Side-chain preferences of a minibinder against a fungal CENP-V/GFA domain protein

The target is a CENP-V/GFA domain-containing protein from the fungal order Pleosporales. Its site spans strands, loops and helices, including a helix near the C-terminus, and a 63-residue minibinder meets it with its first helix, third helix and C-terminal tail. All structures and binding effects described here are computed rather than measured.

Target sequence: MSVSSDKARTGSCLSKKVTFKTTGPDINCAVCHCTNCRRNNGSTYTVKAWFPDKRFKFTSGEDLLKQHDDSDTNTGGIVNRWFCSHCGSPILTRSFRVPGISIVHVGLFDEAWDWRIDFEQWRKSRMSFVEDIPGVSDDCRYYDFPDKREFERVMAKL

Starting binder sequence: QKISPEFMKDLEDVFEKFFKANGLDYEKFYKKHSKSSKKLIDGFKKTVLKLYDKPNFILGDEK

Here is the predicted structure of the unmutated complex.
Amino acid sequence: MSVSSDKARTGSCLSKKVTFKTTGPDINCAVCHCTNCRRNNGSTYTVKAWFPDKRFKFTSGEDLLKQHDDSDTNTGGIVNRWFCSHCGSPILTRSFRVPGISIVHVGLFDEAWDWRIDFEQWRKSRMSFVEDIPGVSDDCRYYDFPDKREFERVMAKL
Amino acid sequence: QKISPEFMKDLEDVFEKFFKANGLDYEKFYKKHSKSSKKLIDGFKKTVLKLYDKPNFILGDEK
């Protein structure tokens, strides 16, 4: 990573009552086609970026956040999905399997056009009218999950 | 790629929380791997992969 550690990016929920900021680069950014992600967004897929918790901060409206604990997962883990209680926008995801990381919905960022997608997952659930995400290497397009070797490759960006 | 010292420190916080959540000795791990950011990151990746039968746990999930 060559990006300055002080680069700030800002975003908000639909009502703009919950606002947040990140500083520094994302650890990764991924597309997920899985059914849970589609339902959480009410859309065809989700795009999520990972940040260390210390690099993510709510700047207003944190008291409006509510949490849904999604236990219907293949790994048996619980996914904590936070959303704005005023407008319903999903904001971020956390999991005890990756403590210390905030997984942010990139569609909420004010400057979303320069995101680079590192991999896509759950292609088996991709809706038929959605094409593969451009710019993602073929070996980073997963039918469901990356295997052990492919996970090491994803993390190699660090 | 070079990681800024400030970003690396915050990434190390993630590693420590991961170790504590899994009952692992982070101090011993850090002492062994702290010679460079690359060694620490590589060591962490190996630890994550050893703990989980399915590496997909960190990328999202579906039934």

Each variant mutates the running best, initially the starting binder. The first combines I3L and G60W, at loop positions where I3 grazes target L158 and G60 grazes target Q121 and F145. Bearing these substitutions, the binder is predicted to bind more strongly, and both are carried forward. L3 now rests against target L158 and W60 against target I103. Added nonpolar contact probably helps, though neither mutation can be credited alone.

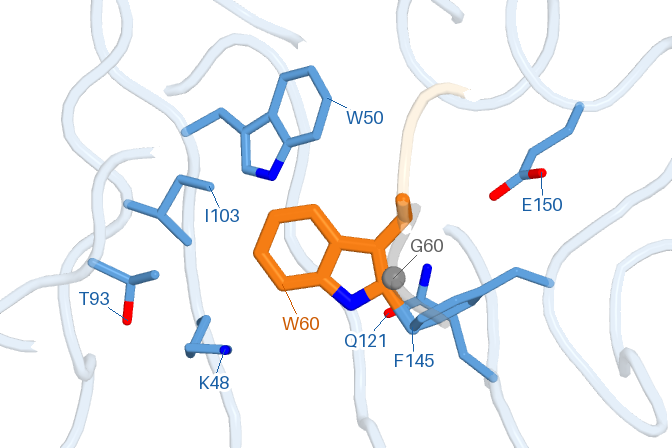
G60W among target W50, I103, Q121 and F145, with the old binder laid onto the new pose, the old side chain gray, the new one orange and target residues blue. Here and below, any dashes link polar atoms that lie close in one sampled model; the text counts only contacts that most of the models share.

K45T and K63S replace a third-helix lysine lying against target F151 and M155 and a terminal lysine salt-bridged to target D72. The variant is predicted to enhance affinity and becomes the running best. T45 keeps both neighbours, while S63 settles against target C34, W122 and F145, retaining a backbone hydrogen bond to N36. Binder W60 gains target N28 and F119, suggesting that the tail seats better.

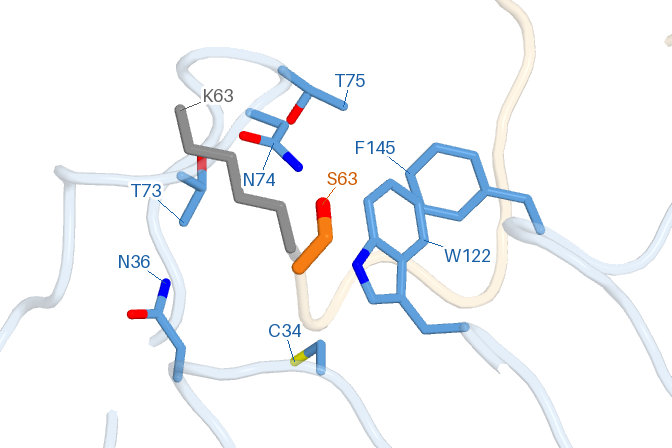
K63S beside target C34, N36, W122 and F145.

W60G and S63K restore two starting residues, removing the tryptophan from a pocket lined by target N28, W50, F119 and F151, and the serine from beside target W122. This variant is predicted to bind less avidly than the running best. K63 recovers its salt bridge to target D72, but G60 makes no lasting contact, so the vacated pocket is a plausible cost.

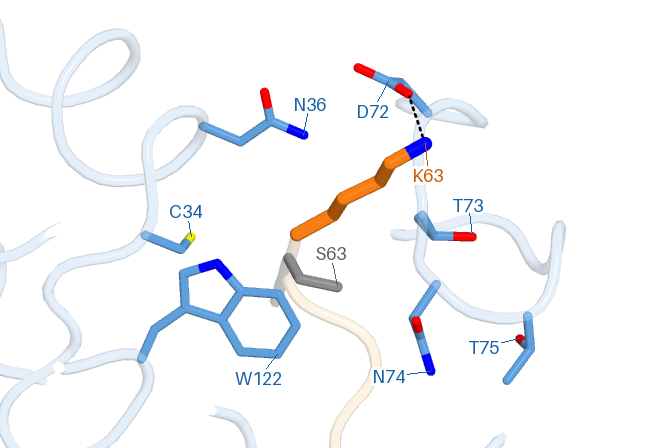
S63K beside target N36, D72, T73 and W122.

I58G and S63N alter two tail residues that both touch target F145. In the model, the pair appears to compromise binding severely. The binder adopts another pose, with G58 skimming target T75, G77 and V79 and N63 hydrogen-bonded to target D72. Contact with F145 may help hold the tail in place.

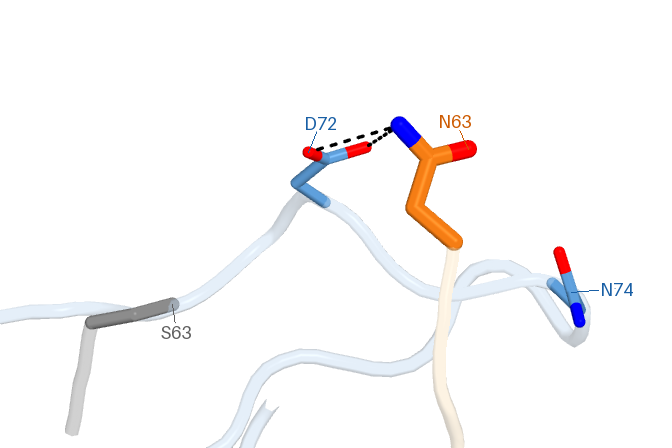
S63N near target D72 and N74, with the old binder laid onto the new pose.

V14L and I58L put leucine where V14 meets target P52 and I101 and where I58 meets target F145. So substituted, the binder is expected to bind less strongly. L14 trades target P52 for G100, and L58 adds target T75. Binder W60 loses its backbone hydrogen bond to target Q121, and binder D61 its salt bridge to target R97, so even conservative changes of shape may disturb the tail.

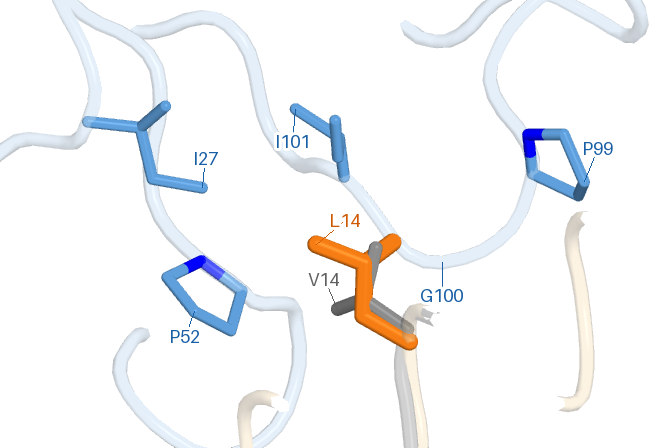
V14L beside target P52, G100 and I101.

I41M and T45I change the third helix, where I41 brushes target M155 and L158 and T45 lies against target F151 and M155. The variant is computed to lower affinity greatly. In a shifted pose, both new residues touch target I27, and I45 also reaches target N28, W50 and F119. A more hydrophobic residue at 45 may compete for the pocket used by binder W60.

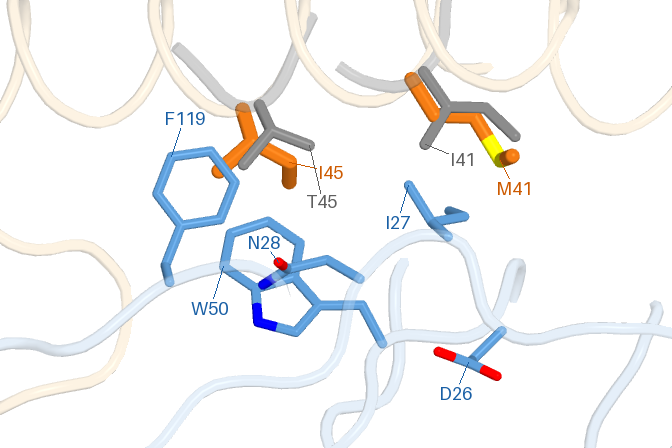
T45I and I41M near target I27, N28, W50 and F119, with the old binder laid onto the new pose.

V48E and S63H replace a valine resting on target F151 and the serine beside target C34, W122 and F145. This variant is expected to bind far less avidly than the running best. The binder cannot be placed reliably, so contacts offer no explanation, although burying a carboxylate against phenylalanine is generally costly.

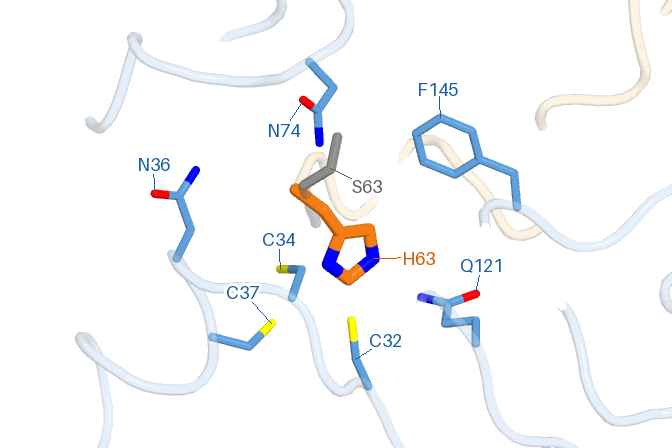
S63H with target C34, N36, C37 and F145.

D61Y and S63H pair that same histidine with replacement of an aspartate that hydrogen-bonds to target T75 and salt-bridges target R97. Modelled binding appears to suffer badly. In a different pose, Y61 lies against target F151 and H63 has no stable partner. Losing its polar anchors may free the tail to move.

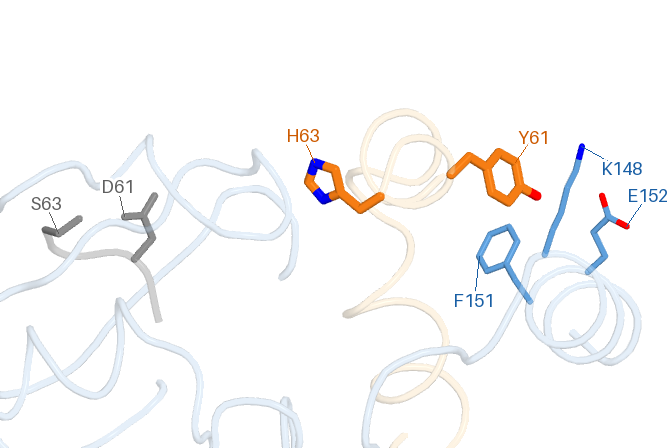
D61Y and S63H with target K148, F151 and E152, the old binder laid onto the new pose.

L59I and D61E reshape the leucine touching target F151 and lengthen the acid paired with target R97. With these substitutions, the binder is predicted to bind much less strongly. The pose changes, taking I59 to target S95 and V98 and giving E61 a backbone hydrogen bond to target N36. Since charge and hydrophobicity are preserved, geometry is the likelier cause.

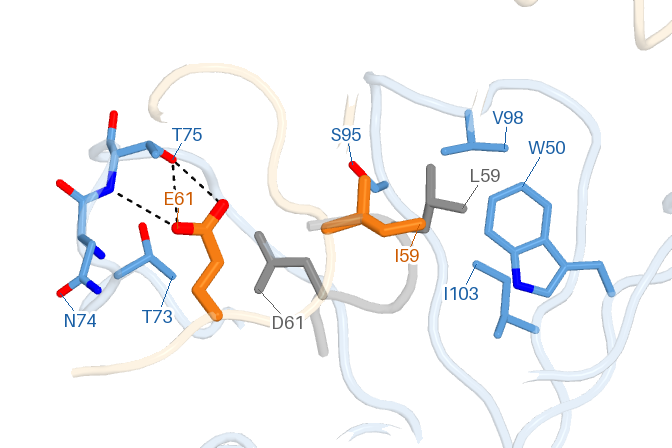
D61E and L59I with target T75, S95 and V98, the old binder laid onto the new pose.

V14I and T45Y enlarge the valine against target P52 and I101 and the threonine against target F151 and M155. The prediction classes this variant as strongly affinity-lowering. I14 keeps its partners, but in a new pose Y45 contacts target N28, W50 and F119 and hydrogen-bonds to Q121. As with isoleucine at 45, competition for the tryptophan's pocket is plausible.

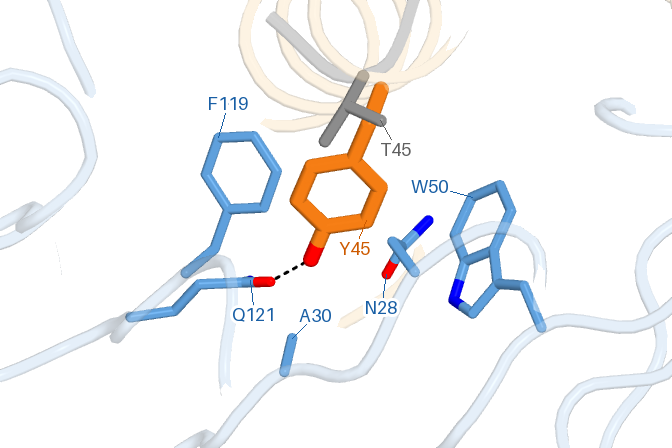
T45Y among target N28, W50, F119 and Q121, with the old binder laid onto the new pose.

D13Y and F44Y replace an aspartate salt-bridged to target K54 and a phenylalanine against target F151 and M155. The variant is expected to bind far less avidly than the running best. The pose shifts, with Y13 lying along target P52 and K54 and Y44 keeping only target M155. The lost charge or a hydroxyl on a nonpolar face could be responsible.

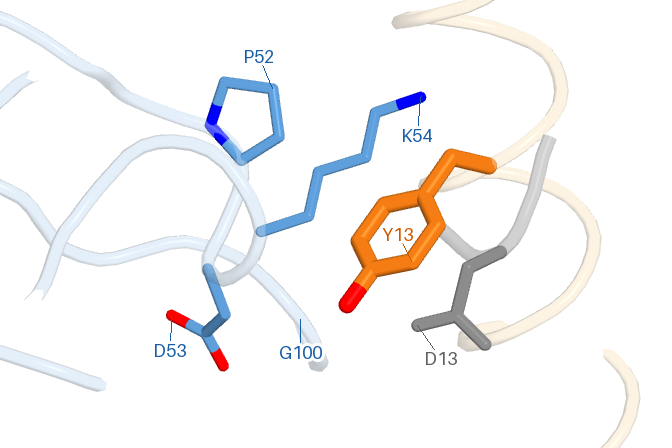
D13Y beside target P52, D53 and K54.

S4G and F7V shrink a serine hydrogen-bonded to target D6 and a phenylalanine covering target G24, P25, P52 and R55. By computation, the pair appears to compromise binding. G4 has no persistent contact, and V7 reaches only target S5 and R55. Valine is probably too small to span both prolines.

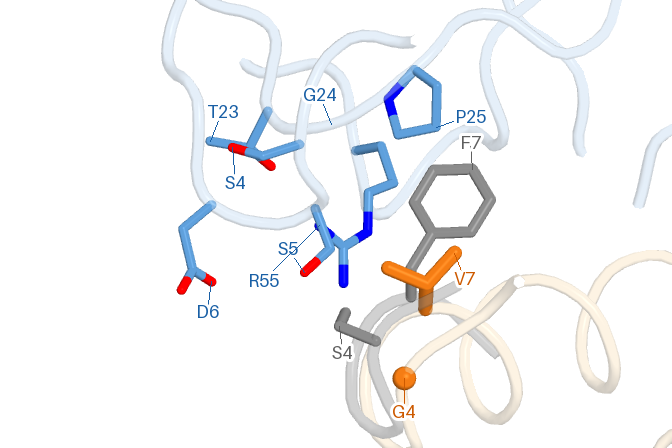
F7V and S4G near target S5, D6, P25 and R55.

Q1H and D10L change a glutamine that skims target L158 and an aspartate that touches target K54 and salt-bridges R55. Carrying both, the binder is predicted to bind much more weakly. H1 finds no lasting partner, while L10 contacts target P52 and R55. Hydrogen bonds to target D6 and R55 also disappear, suggesting that the charge pair helps align the first helix.

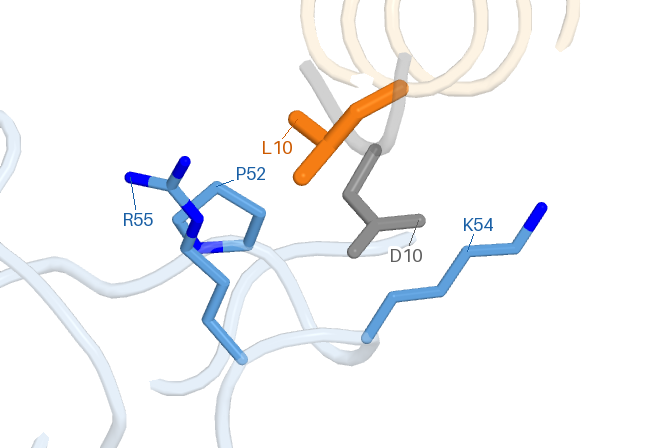
D10L beside target P52, K54 and R55.

F7N and V14I alter the ring spanning target P25 and P52 and the valine against target P52 and I101. This variant is modelled as sharply lowering affinity. In a shifted pose, N7 only grazes target P25 and I14 retains just target I101. A small polar amide probably substitutes poorly for an aromatic ring against proline.

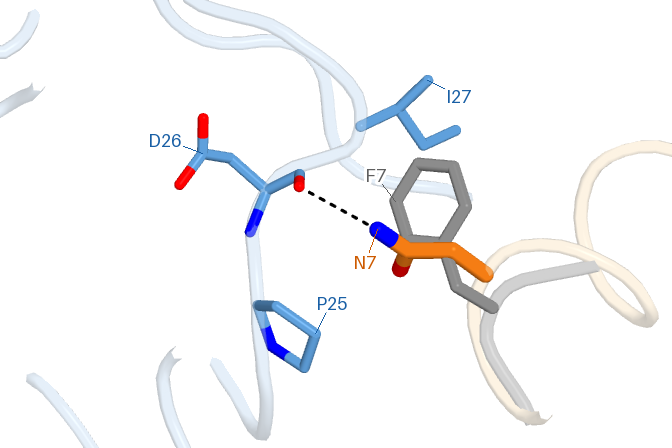
F7N near target P25, D26 and I27, with the old binder laid onto the new pose.

S4T and W60F change the serine bonded to target D6 and the pocket tryptophan, which hydrogen-bonds to target N28. The variant is predicted to bind much less avidly than the running best. T4 touches target S5, while F60 keeps target W50 but otherwise moves to T93, S95 and I103. Phenylalanine lacks the indole's size and hydrogen-bond donor, which may matter, though the bond to D6 is lost too.

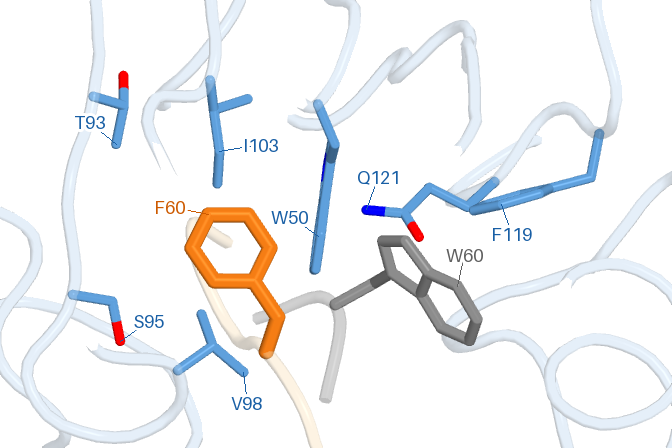
W60F among target W50, T93, S95 and I103.

F18L and E62V replace a ring in slight contact with target R97 and P99 and a glutamate salt-bridged to target K48. In the model, they appear to weaken binding greatly. The binder takes another pose, with L18 against target V98 and V62 lacking a stable contact. Losing the charge pair may release the tail.

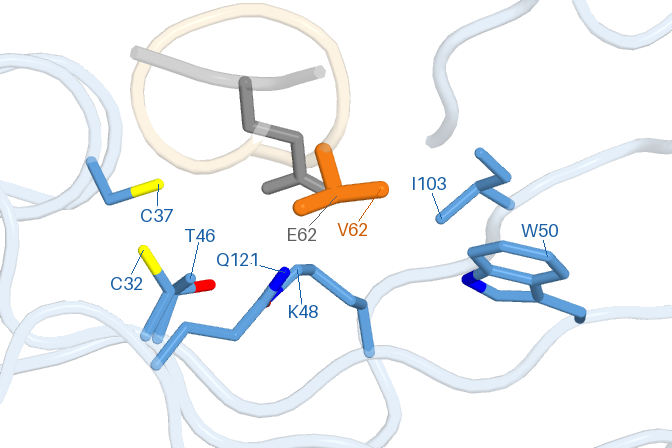
E62V with target K48, W50 and Q121.

L3V and F18M shorten the leucine on target L158 and again replace the ring near target R97 and P99. Bearing these mutations, the binder is expected to bind far less strongly. The pose differs, with V3 just brushing target S5 and M18 against target V98. Lost packing at L158 may contribute, but these contacts do not fully explain so large an effect.

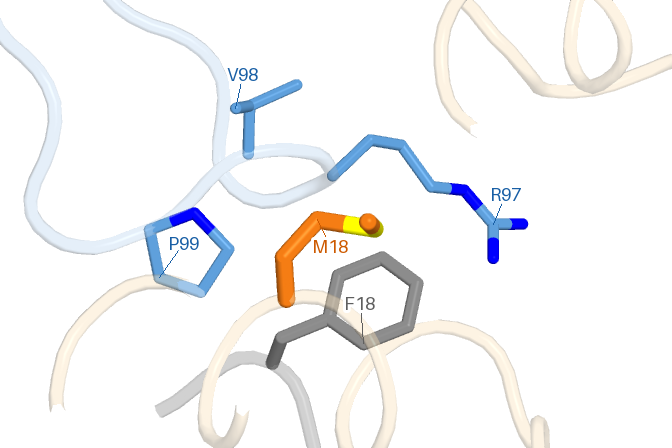
F18M beside target R97, V98 and P99.

F18M and S63L combine that methionine with replacement of the serine against target C34, W122 and F145. The variant is predicted to lower affinity greatly. In a changed pose, M18 again meets target V98 and L63 makes no enduring contact. Every replacement of binder F18 accompanies a new pose, hinting at a structural role, although none is tested alone.

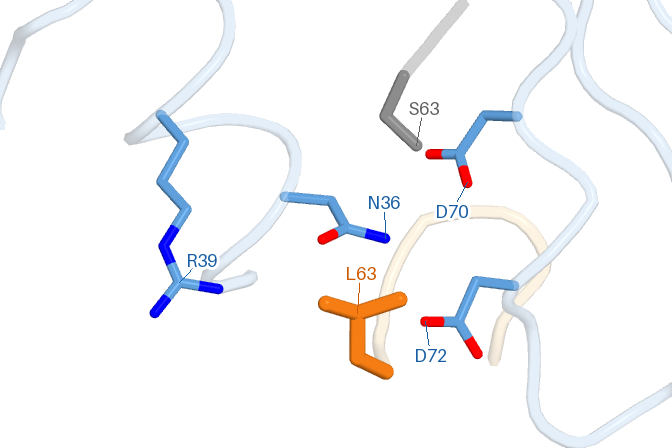
S63L with target N36, R39 and D72, the old binder laid onto the new pose.

The best design overall is the second variant, which carries I3L, K45T, G60W and K63S. It is predicted to bind far more strongly than the starting binder, with a confidently modelled interface.

Final binder sequence: QKLSPEFMKDLEDVFEKFFKANGLDYEKFYKKHSKSSKKLIDGFTKTVLKLYDKPNFILWDES

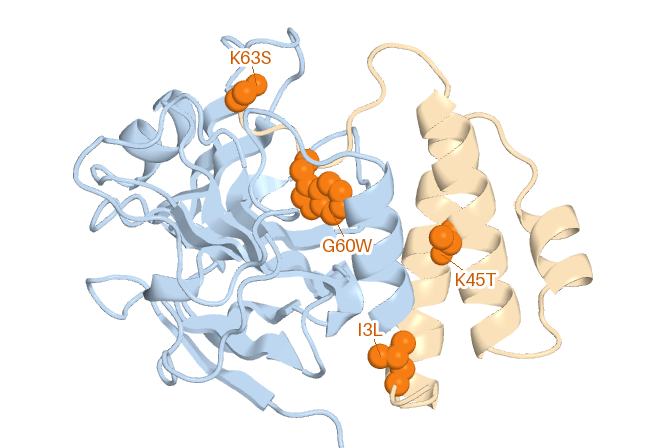
The final complex, with the target pale blue, the binder pale orange and the side chains changed by I3L, K45T, G60W and K63S as orange spheres.

Because mutations come in pairs, preferences at single positions remain inferences. In the binder's tail, the predictions favor tryptophan at 60 for the pocket of target N28, W50 and F119, aspartate at 61 for target R97, glutamate at 62 for target K48, and a small serine at 63. Binder I58 and L59 add nonpolar contact with target F145 and F151.

Toward the binder's N-terminus, they favor leucine at 3 against target L158, an aromatic ring at 7 across target P25 and P52, acids at 10 and 13 facing target R55 and K54, valine at 14 and phenylalanine at 18. On the third helix, binder F44, T45 and V48 suit the surface of target F151 and M155. The predictions disfavor removing the paired acids, shrinking the rings at 7 or 60, enlarging residue 63, or giving position 45 a bulky hydrophobic side chain that could compete for the tryptophan's pocket.